Designing a minibinder against a Gemmobacter Hsp90 activator homologue

The target, an Activator of Hsp90 ATPase homologue 1/2-like C-terminal domain-containing protein from Gemmobacter: MDPDPSPFHLAKTGDRSVTVTMGFASPGQRLLRAHIDPDILPRWLGTPDLSLSVGHVDPRPGGRFDIEARFPEGPRSVASGQFVDLAETRIRLEARLDTGIFAGIAPRPVQITLEIEAEAHGTRLTLSLRFADRTTRDAALNGSLAATLDRAYSRLDALLQD

The starting binder, 78 residues long: SDDDDEVILTIKEHIALEDQAKAGSKAAAERLYSINQKNVKNLRRDAGPDDPAVIAFAEAVEQEYRWYMKFVKAAEAQ

Here is the predicted structure of the unmutated complex.
């Protein structure tokens, strides 16, 4: 039995940011692709009781994306925005997160940076969310953000190990 | 700060409560709501009641509770 992957870790960073780190067994390019491929995204961002619909993803600087998530007979969550930078080991984007059941994300943009780094036994992922201000960051953390990300990345890790 | 105003769940505990509420547990739904309302109170104290992020969080807390209570009521009807 293999040891558990490096655990999901989330911490406040700086004055208005949250940083997630996690180890994946998957190669880094497969991990990055899973964040921009509209056929892969629903398989790990969605849950059995969360319908996820990807309107489109145009993964290039200035390209737009939109993702809708809906719980049965429940509130609708929308993430939309644009890619800022895409490089071999980094995706940067700016998003608005309008969540009905996820706490505290104000309508102002969130700057999201996803980075990968090769390790001896896989890939280290770093996800940084920079909120508009400290209160917005704190409200998001008081709500379901951490639980949602932990669930999603656990599903992604399982998905990529097949 | 006041110990009554600080409620800390681990991520795994939070996930467990959410799963229990979706399975129809009224106790879990009410515990999540109680924790969230204490967090609303703390944010209002620290940032003020008119801060846009505080308003958005307070609304999300109410929407979340209504959503979980749908599962609770469905379970009670069975």
């Amino acid at each position: 039995m293999d040891p558990d992957p490096s655990p999901f870790h989330l911490a406040k960073t700086g004055d208005r940011s949250v940083t997630v780190t996690m180890g994946f067994a998957s190669p880094g390019q497969r991990l990055l692709r899973a964040h921009i491929d509209p056929d892969i995204l629903p398989r790990w961002l969605g849950t059995p009781d969360l319908s996820l619909s990807v309107g489109h993803v145009d993964p290039r600087p200035g390209g737009r994306f939109d993702i809708e998530a809906r719980f049965p007979e429940g509130p609708r969550s929308v993430a939309s925005g644009q890619f800022v930078d895409l490089a071999e080991t980094r995706i940067r984007l700016e998003a608005r997160l309008d969540t009905g059941i996820f706490a505290g994300i104000a309508p102002r943009p969130v700057q999201i940076t996803l980075e990968i780094e090769a390790e001896a036994h896989g890939t280290r992922l770093t996800l940084s969310l920079r909120f508009a201000d400290r209160t917005t960051r704190d409200a998001a953390l008081n709500g379901s953000l951490a639980a949602t990300l932990d669930r999603a990345y656990s599903r992604l890790d399982a998905l990529l190990q097949d | 700060s006041d110990d009554d105003d600080e409620v800390i769940l681990t991520i795994k505990e939070h996930i467990a409560l959410e799963d229990q509420a979706k399975a129809g547990s009224k106790a879990a739904a009410e515990r999540l709501y109680s924790i969230n309302q204490k967090n609303v109170k703390n944010l209002r104290r620290d940032a003020g009641p008119d801060d846009p992020a505080v308003i958005a969080f307070a609304e999300a807390v109410e929407q979340e509770y209504r959503w979980y209570m749908k599962f609770v009521k469905a379970a009670e009807a069975q």

The binder's first helix lies against the target's Ala146, Ala147, Asp150 and Arg151. Its second passes the target's Thr135 and Ala139, and its third reaches across to the target's Phe71, Pro75, Ile101 and Gly104. All structures and effects here are computed predictions, not measurements. Each design mutates the parent, the best binder so far.

Problem. What does threonine in place of Ile11, on the first helix, do?

Solution. Affinity is expected to stay about the same. Threonine loses the target's Phe8 but still packs against Ala146 and Asp150, so Phe8 seems dispensable. The parent stays.

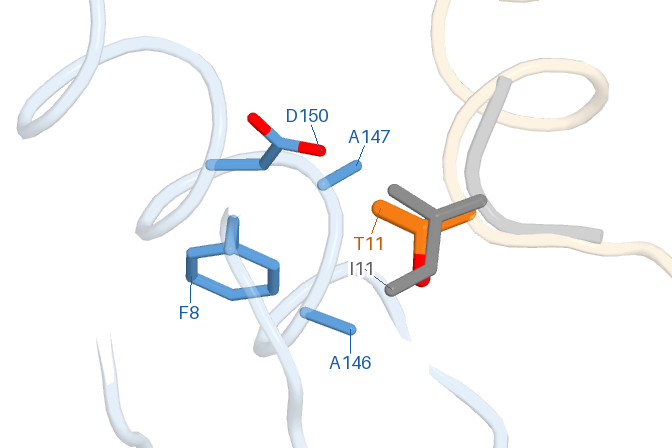
Threonine (new, orange) in place of Ile11 (old, gray), with target residues Phe8, Ala146 and Asp150 in blue. The close-ups each come from a single predicted structure, whose polar contacts are dashed; the description keeps to bonds found in a majority of the models.

Problem. What about tyrosine in place of His14, one turn along?

Solution. This is expected to enhance affinity. Histidine only grazes the target, whereas tyrosine rests on its Gly143 and Ser144, whose minimal side chains plausibly leave room for a larger ring. The binder also shifts, and its Asp46 gains a hydrogen bond to the target's Thr135. This design becomes the parent.

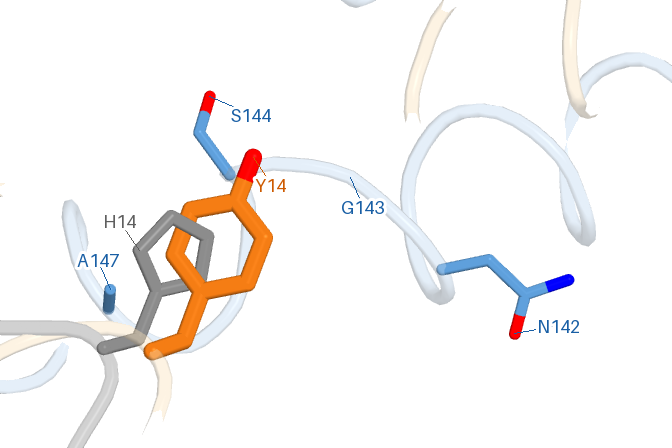
Tyrosine in place of His14, beside the target's Gly143 and Ser144.

Problem. Does lysine in place of Glu59, on the third helix, matter?

Solution. It is expected to reduce affinity, and we keep the parent. Neither residue holds a steady contact, so there is no direct explanation, although elsewhere the binder's Tyr14 slips off the target's Gly143.

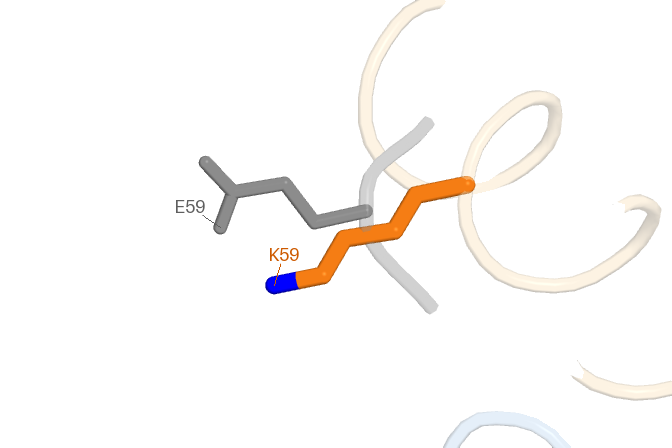
Lysine in place of Glu59, with no target residue close enough to draw.

Problem. How does threonine in place of Ile11 fare in this parent?

Solution. Again, little change in affinity is expected. The target's Phe8 is released as before, and the binder's Asp46 loses its hydrogen bond, apparently at little cost. The parent stands.

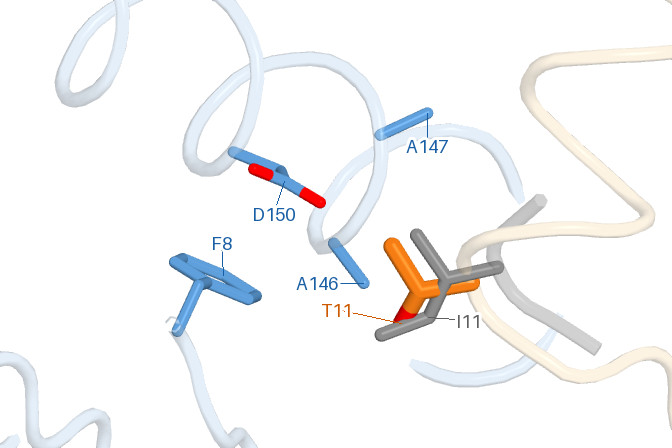
Threonine in place of Ile11, near the target's Phe8, Ala146 and Asp150.

Problem. What if threonine in place of Ile11 comes with isoleucine in place of Val54 and leucine in place of Gln63?

Solution. Together they are expected to enhance affinity, and all three carry forward. On the third helix, Ile54 just brushes the target's Arg108. Leu63 keeps glutamine's contact with the target's Pro75 and adds Gly100, a reasonable setting for a nonpolar side chain. Since threonine alone is neutral, the gain probably involves the other mutations, which we cannot separate.

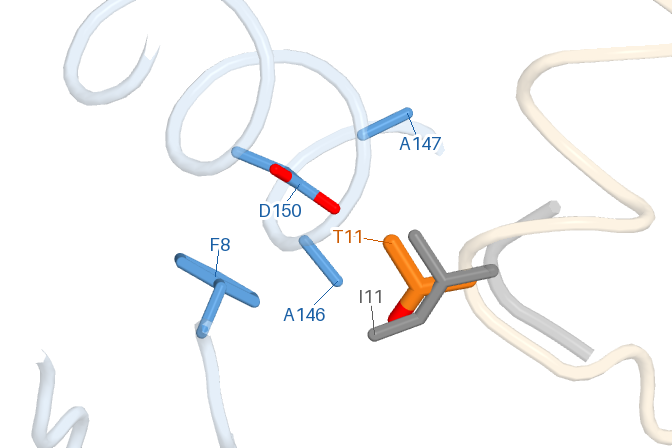
Threonine in place of Ile11, by the target's Ala146 and Asp150.

Problem. What follows from tyrosine in place of Ala56, on the third helix?

Solution. Lower affinity is expected, so the parent remains. Alanine skims the target's Ala103, and tyrosine merely skims Asp98 as well. The ring finds no real packing, though that hardly explains a loss.

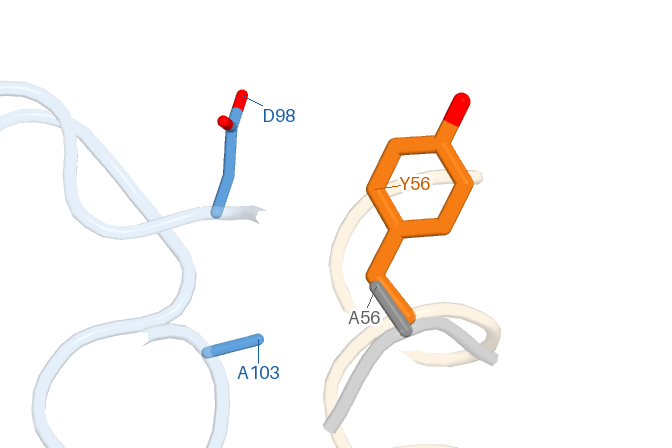
Tyrosine in place of Ala56, near the target's Asp98 and Ala103.

Problem. How about phenylalanine in place of Tyr14, leucine in place of Ala60 and phenylalanine in place of Leu63?

Solution. The combination is expected to reduce affinity sharply and is dropped. Phe14 keeps tyrosine's contacts. Residue 60, however, leaves the target's Ile101 and Ala103 for Pro75 and Gly100, while residue 63 moves toward the target's Phe71 and Glu73. The added bulk may displace the third helix, though no single mutation can be blamed.

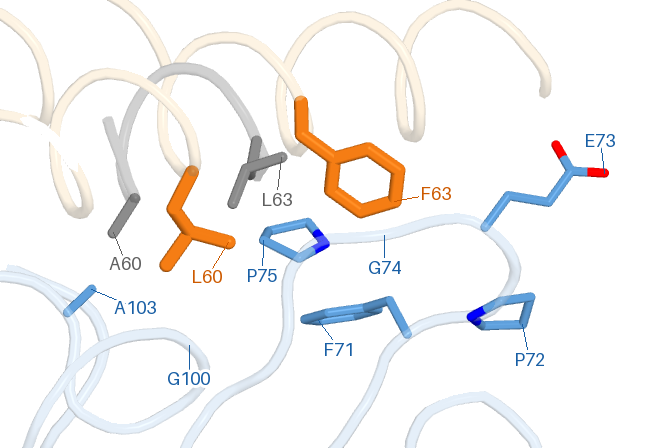
Phenylalanine in place of Leu63 and leucine in place of Ala60, near the target's Phe71, Pro75 and Gly100.

Problem. What comes of arginine in place of Glu18, leucine in place of Asn39 and glycine in place of Ala47?

Solution. A large fall in affinity is expected, and the parent stays. No reliable binding arrangement emerges, so we can only reason from the old contacts. Glu18 forms a salt bridge with the target's Arg151, and Asn39 hydrogen-bonds to the backbone of the target's Ala139; neither replacement can do likewise. Glycine may also loosen the second helix.

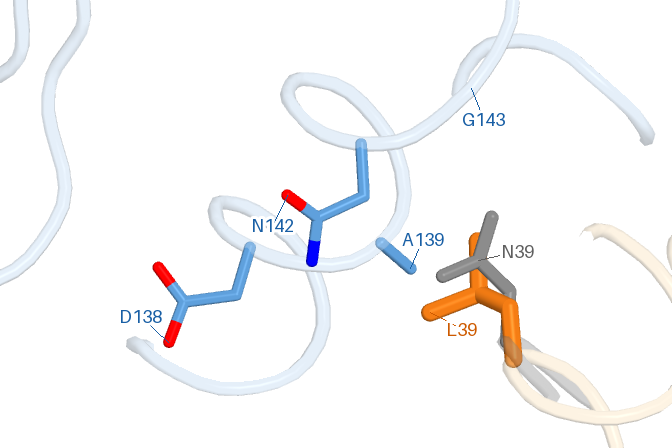
Leucine in place of Asn39, laid onto the parent's pose near the target's Ala139 and Asn142.

Problem. What does serine in place of Tyr14 do?

Solution. It is expected to reduce affinity greatly. Tyrosine covers the target's Gly143, Ser144 and Ala147, a patch that serine scarcely reaches. The ring's broad surface seems to matter more than simply having a hydroxyl. Tyrosine stays.

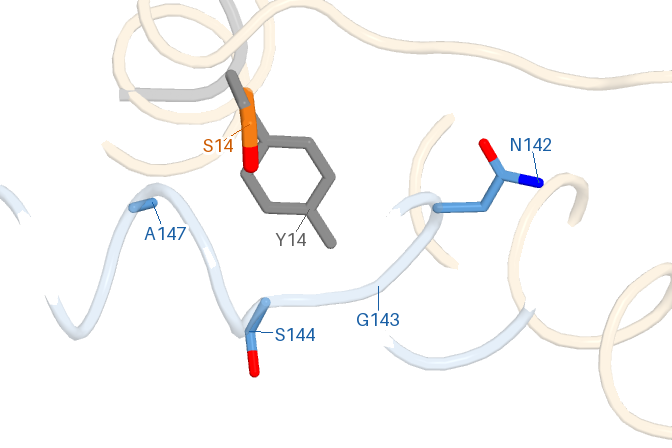
Serine in place of Tyr14, facing the target's Gly143, Ser144 and Ala147.

Problem. And glutamine in place of Phe57, on the third helix?

Solution. Much weaker binding is expected. Phenylalanine packs against the target's Gly104, Pro107 and Ala139, while glutamine gives these up for Thr99. A polar amide is probably a poor substitute on this nonpolar surface. We keep phenylalanine.

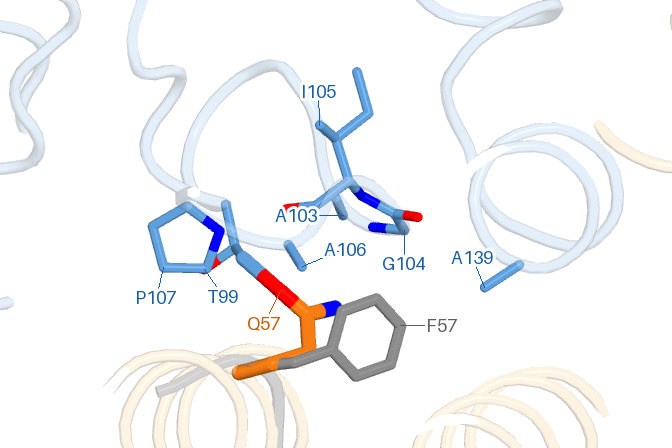
Glutamine in place of Phe57, near the target's Thr99, Gly104, Pro107 and Ala139.

Problem. What happens with isoleucine in place of Thr11, alanine in place of Asn42 and glutamine in place of Ala60?

Solution. These mutations are expected to reduce affinity and are not kept. Ile11 regains the target's Phe8, and residue 42 remains marginal beside the target's Thr135. Gln60 trades the target's Ala103 for Gly100 and Gly104. Crowding there is a plausible cause, but an unproven one.

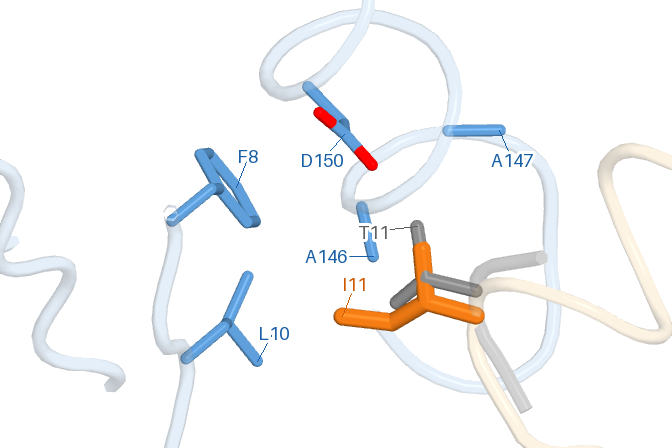
Isoleucine in place of Thr11, by the target's Phe8, Ala146 and Asp150.

Problem. What does tryptophan in place of Ala60 do alone?

Solution. A steep drop in affinity is expected. Tryptophan abandons the target's Ile101 and Ala103 for Gly143 and Ser144. The binder shifts, its Tyr14 loses the target's Gly143, and its Asn39 loses the backbone hydrogen bond. The space seems sized for a small residue, and alanine stays.

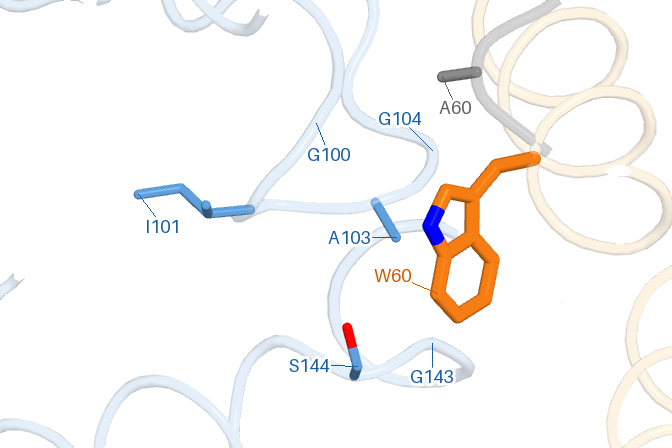
Tryptophan in place of Ala60, with the target's Ile101, Ala103, Gly143 and Ser144.

Problem. What about lysine in place of Ile15, aspartate in place of Ala53 and glutamate in place of Leu63?

Solution. Affinity is expected to hold roughly level, leaving the parent in place. Lys15 preserves isoleucine's packing and adds a salt bridge to the target's Asp150. Asp53 pairs with the target's Arg96 and Arg108, while Glu63 loses the target's Gly100. Lost packing and the cost of stripping water from charges may offset the new bridges.

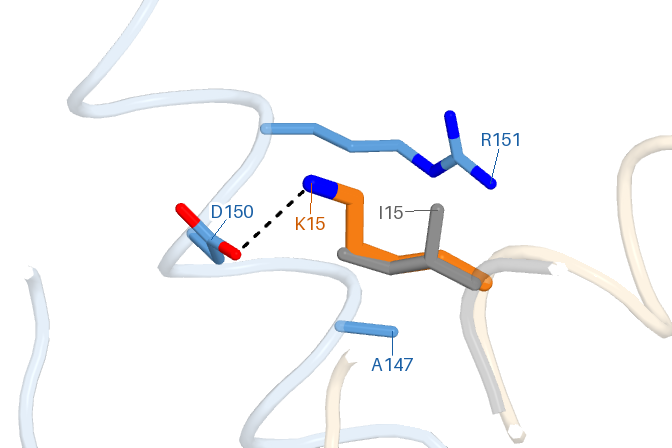
Lysine in place of Ile15, against the target's Ala147, Asp150 and Arg151.

Problem. How do serine in place of Ile15, phenylalanine in place of Ile35 and glutamine in place of Asp46 fare together?

Solution. They are expected to reduce affinity substantially and are discarded. Ser15 retains a backbone hydrogen bond to the target's Arg151 but no longer packs on it, Ala147 or Asp150. Gln46 lets go of the target's Thr135, and residue 35 still only grazes the target's Asn142. Either loss could contribute.

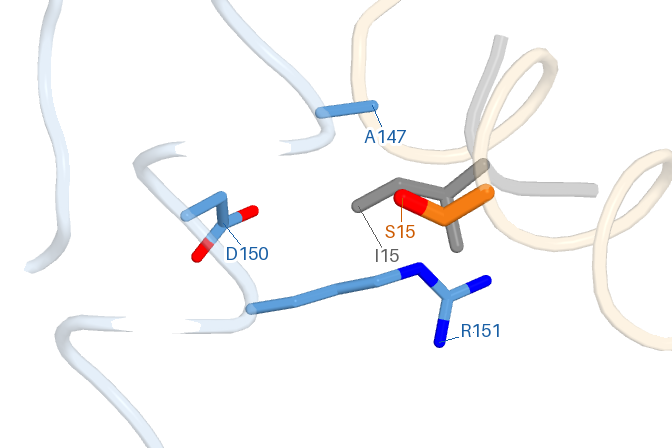
Serine in place of Ile15, near the target's Ala147, Asp150 and Arg151.

Problem. What is the effect of glycine in place of Glu6, in the binder's opening loop?

Solution. No appreciable change in affinity is expected, which fits a position where neither residue steadily touches the target. The parent is retained.

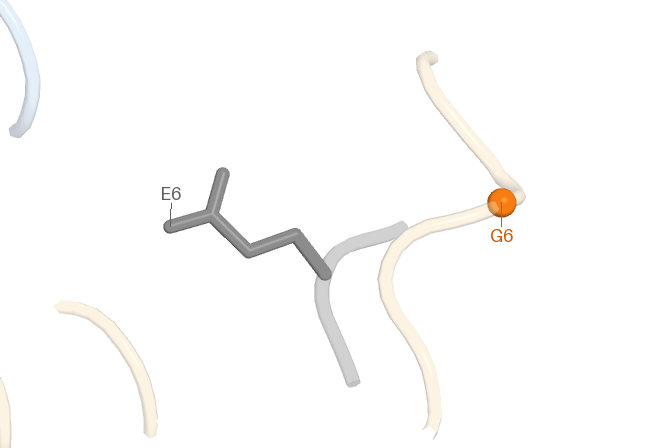
Glycine in place of Glu6, with the parent laid onto the new pose and no target residue nearby.

Problem. What does arginine in place of Glu18 do by itself?

Solution. It is expected to reduce affinity severely, so glutamate stays. Arginine touches the target's Ala147 and hydrogen-bonds to Thr148, but the salt bridge to the target's Arg151 disappears, as does the binder's Ile15 backbone bond to it. Bringing two positive charges together is the likely cost.

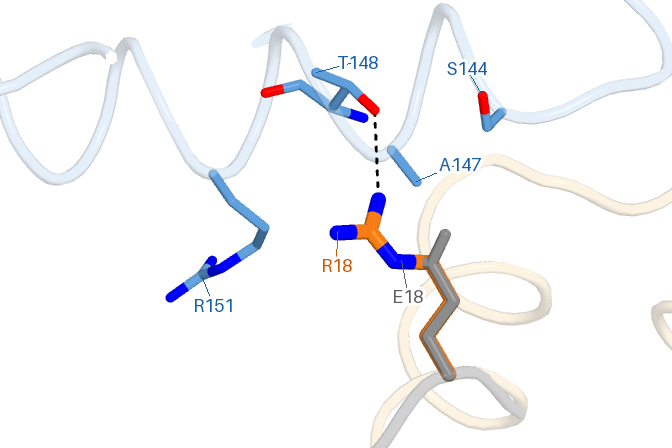
Arginine in place of Glu18, near the target's Ala147, Thr148 and Arg151.

The best design overall carries Thr11, Tyr14, Ile54 and Leu63. It has a confidently modelled interface and is expected to bind far more strongly than the starting binder.

Its sequence: SDDDDEVILTTKEYIALEDQAKAGSKAAAERLYSINQKNVKNLRRDAGPDDPAIIAFAEAVELEYRWYMKFVKAAEAQ

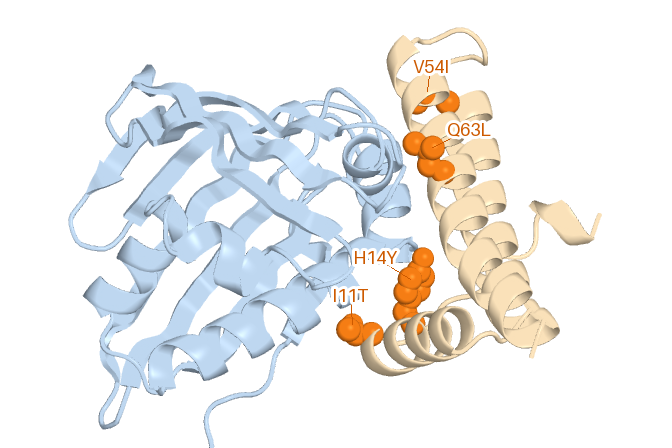
The final complex, target pale blue and binder pale orange, with mutated side chains as orange spheres.

What does this target want? The predictions favor aromatic rings on its small, exposed residues: the binder's Tyr14 over the target's Gly143, Ser144 and Ala147, and the binder's Phe57 over the target's Gly104, Pro107 and Ala139. They favor an acid at binder position 18, facing the target's Arg151, and alanine at 60. Evidence from combined mutations suggests a side chain long enough to pack at 15, leucine at 63, and hydrogen bonds from the binder's Asn39 and Asp46. Binder positions 6 and 11 appear tolerant.

The predictions discourage small or polar replacements for those rings, positive charge at 18, bulk at 56 or 60 and, for unclear reasons, lysine at 59. Extra salt bridges do not necessarily improve predicted affinity.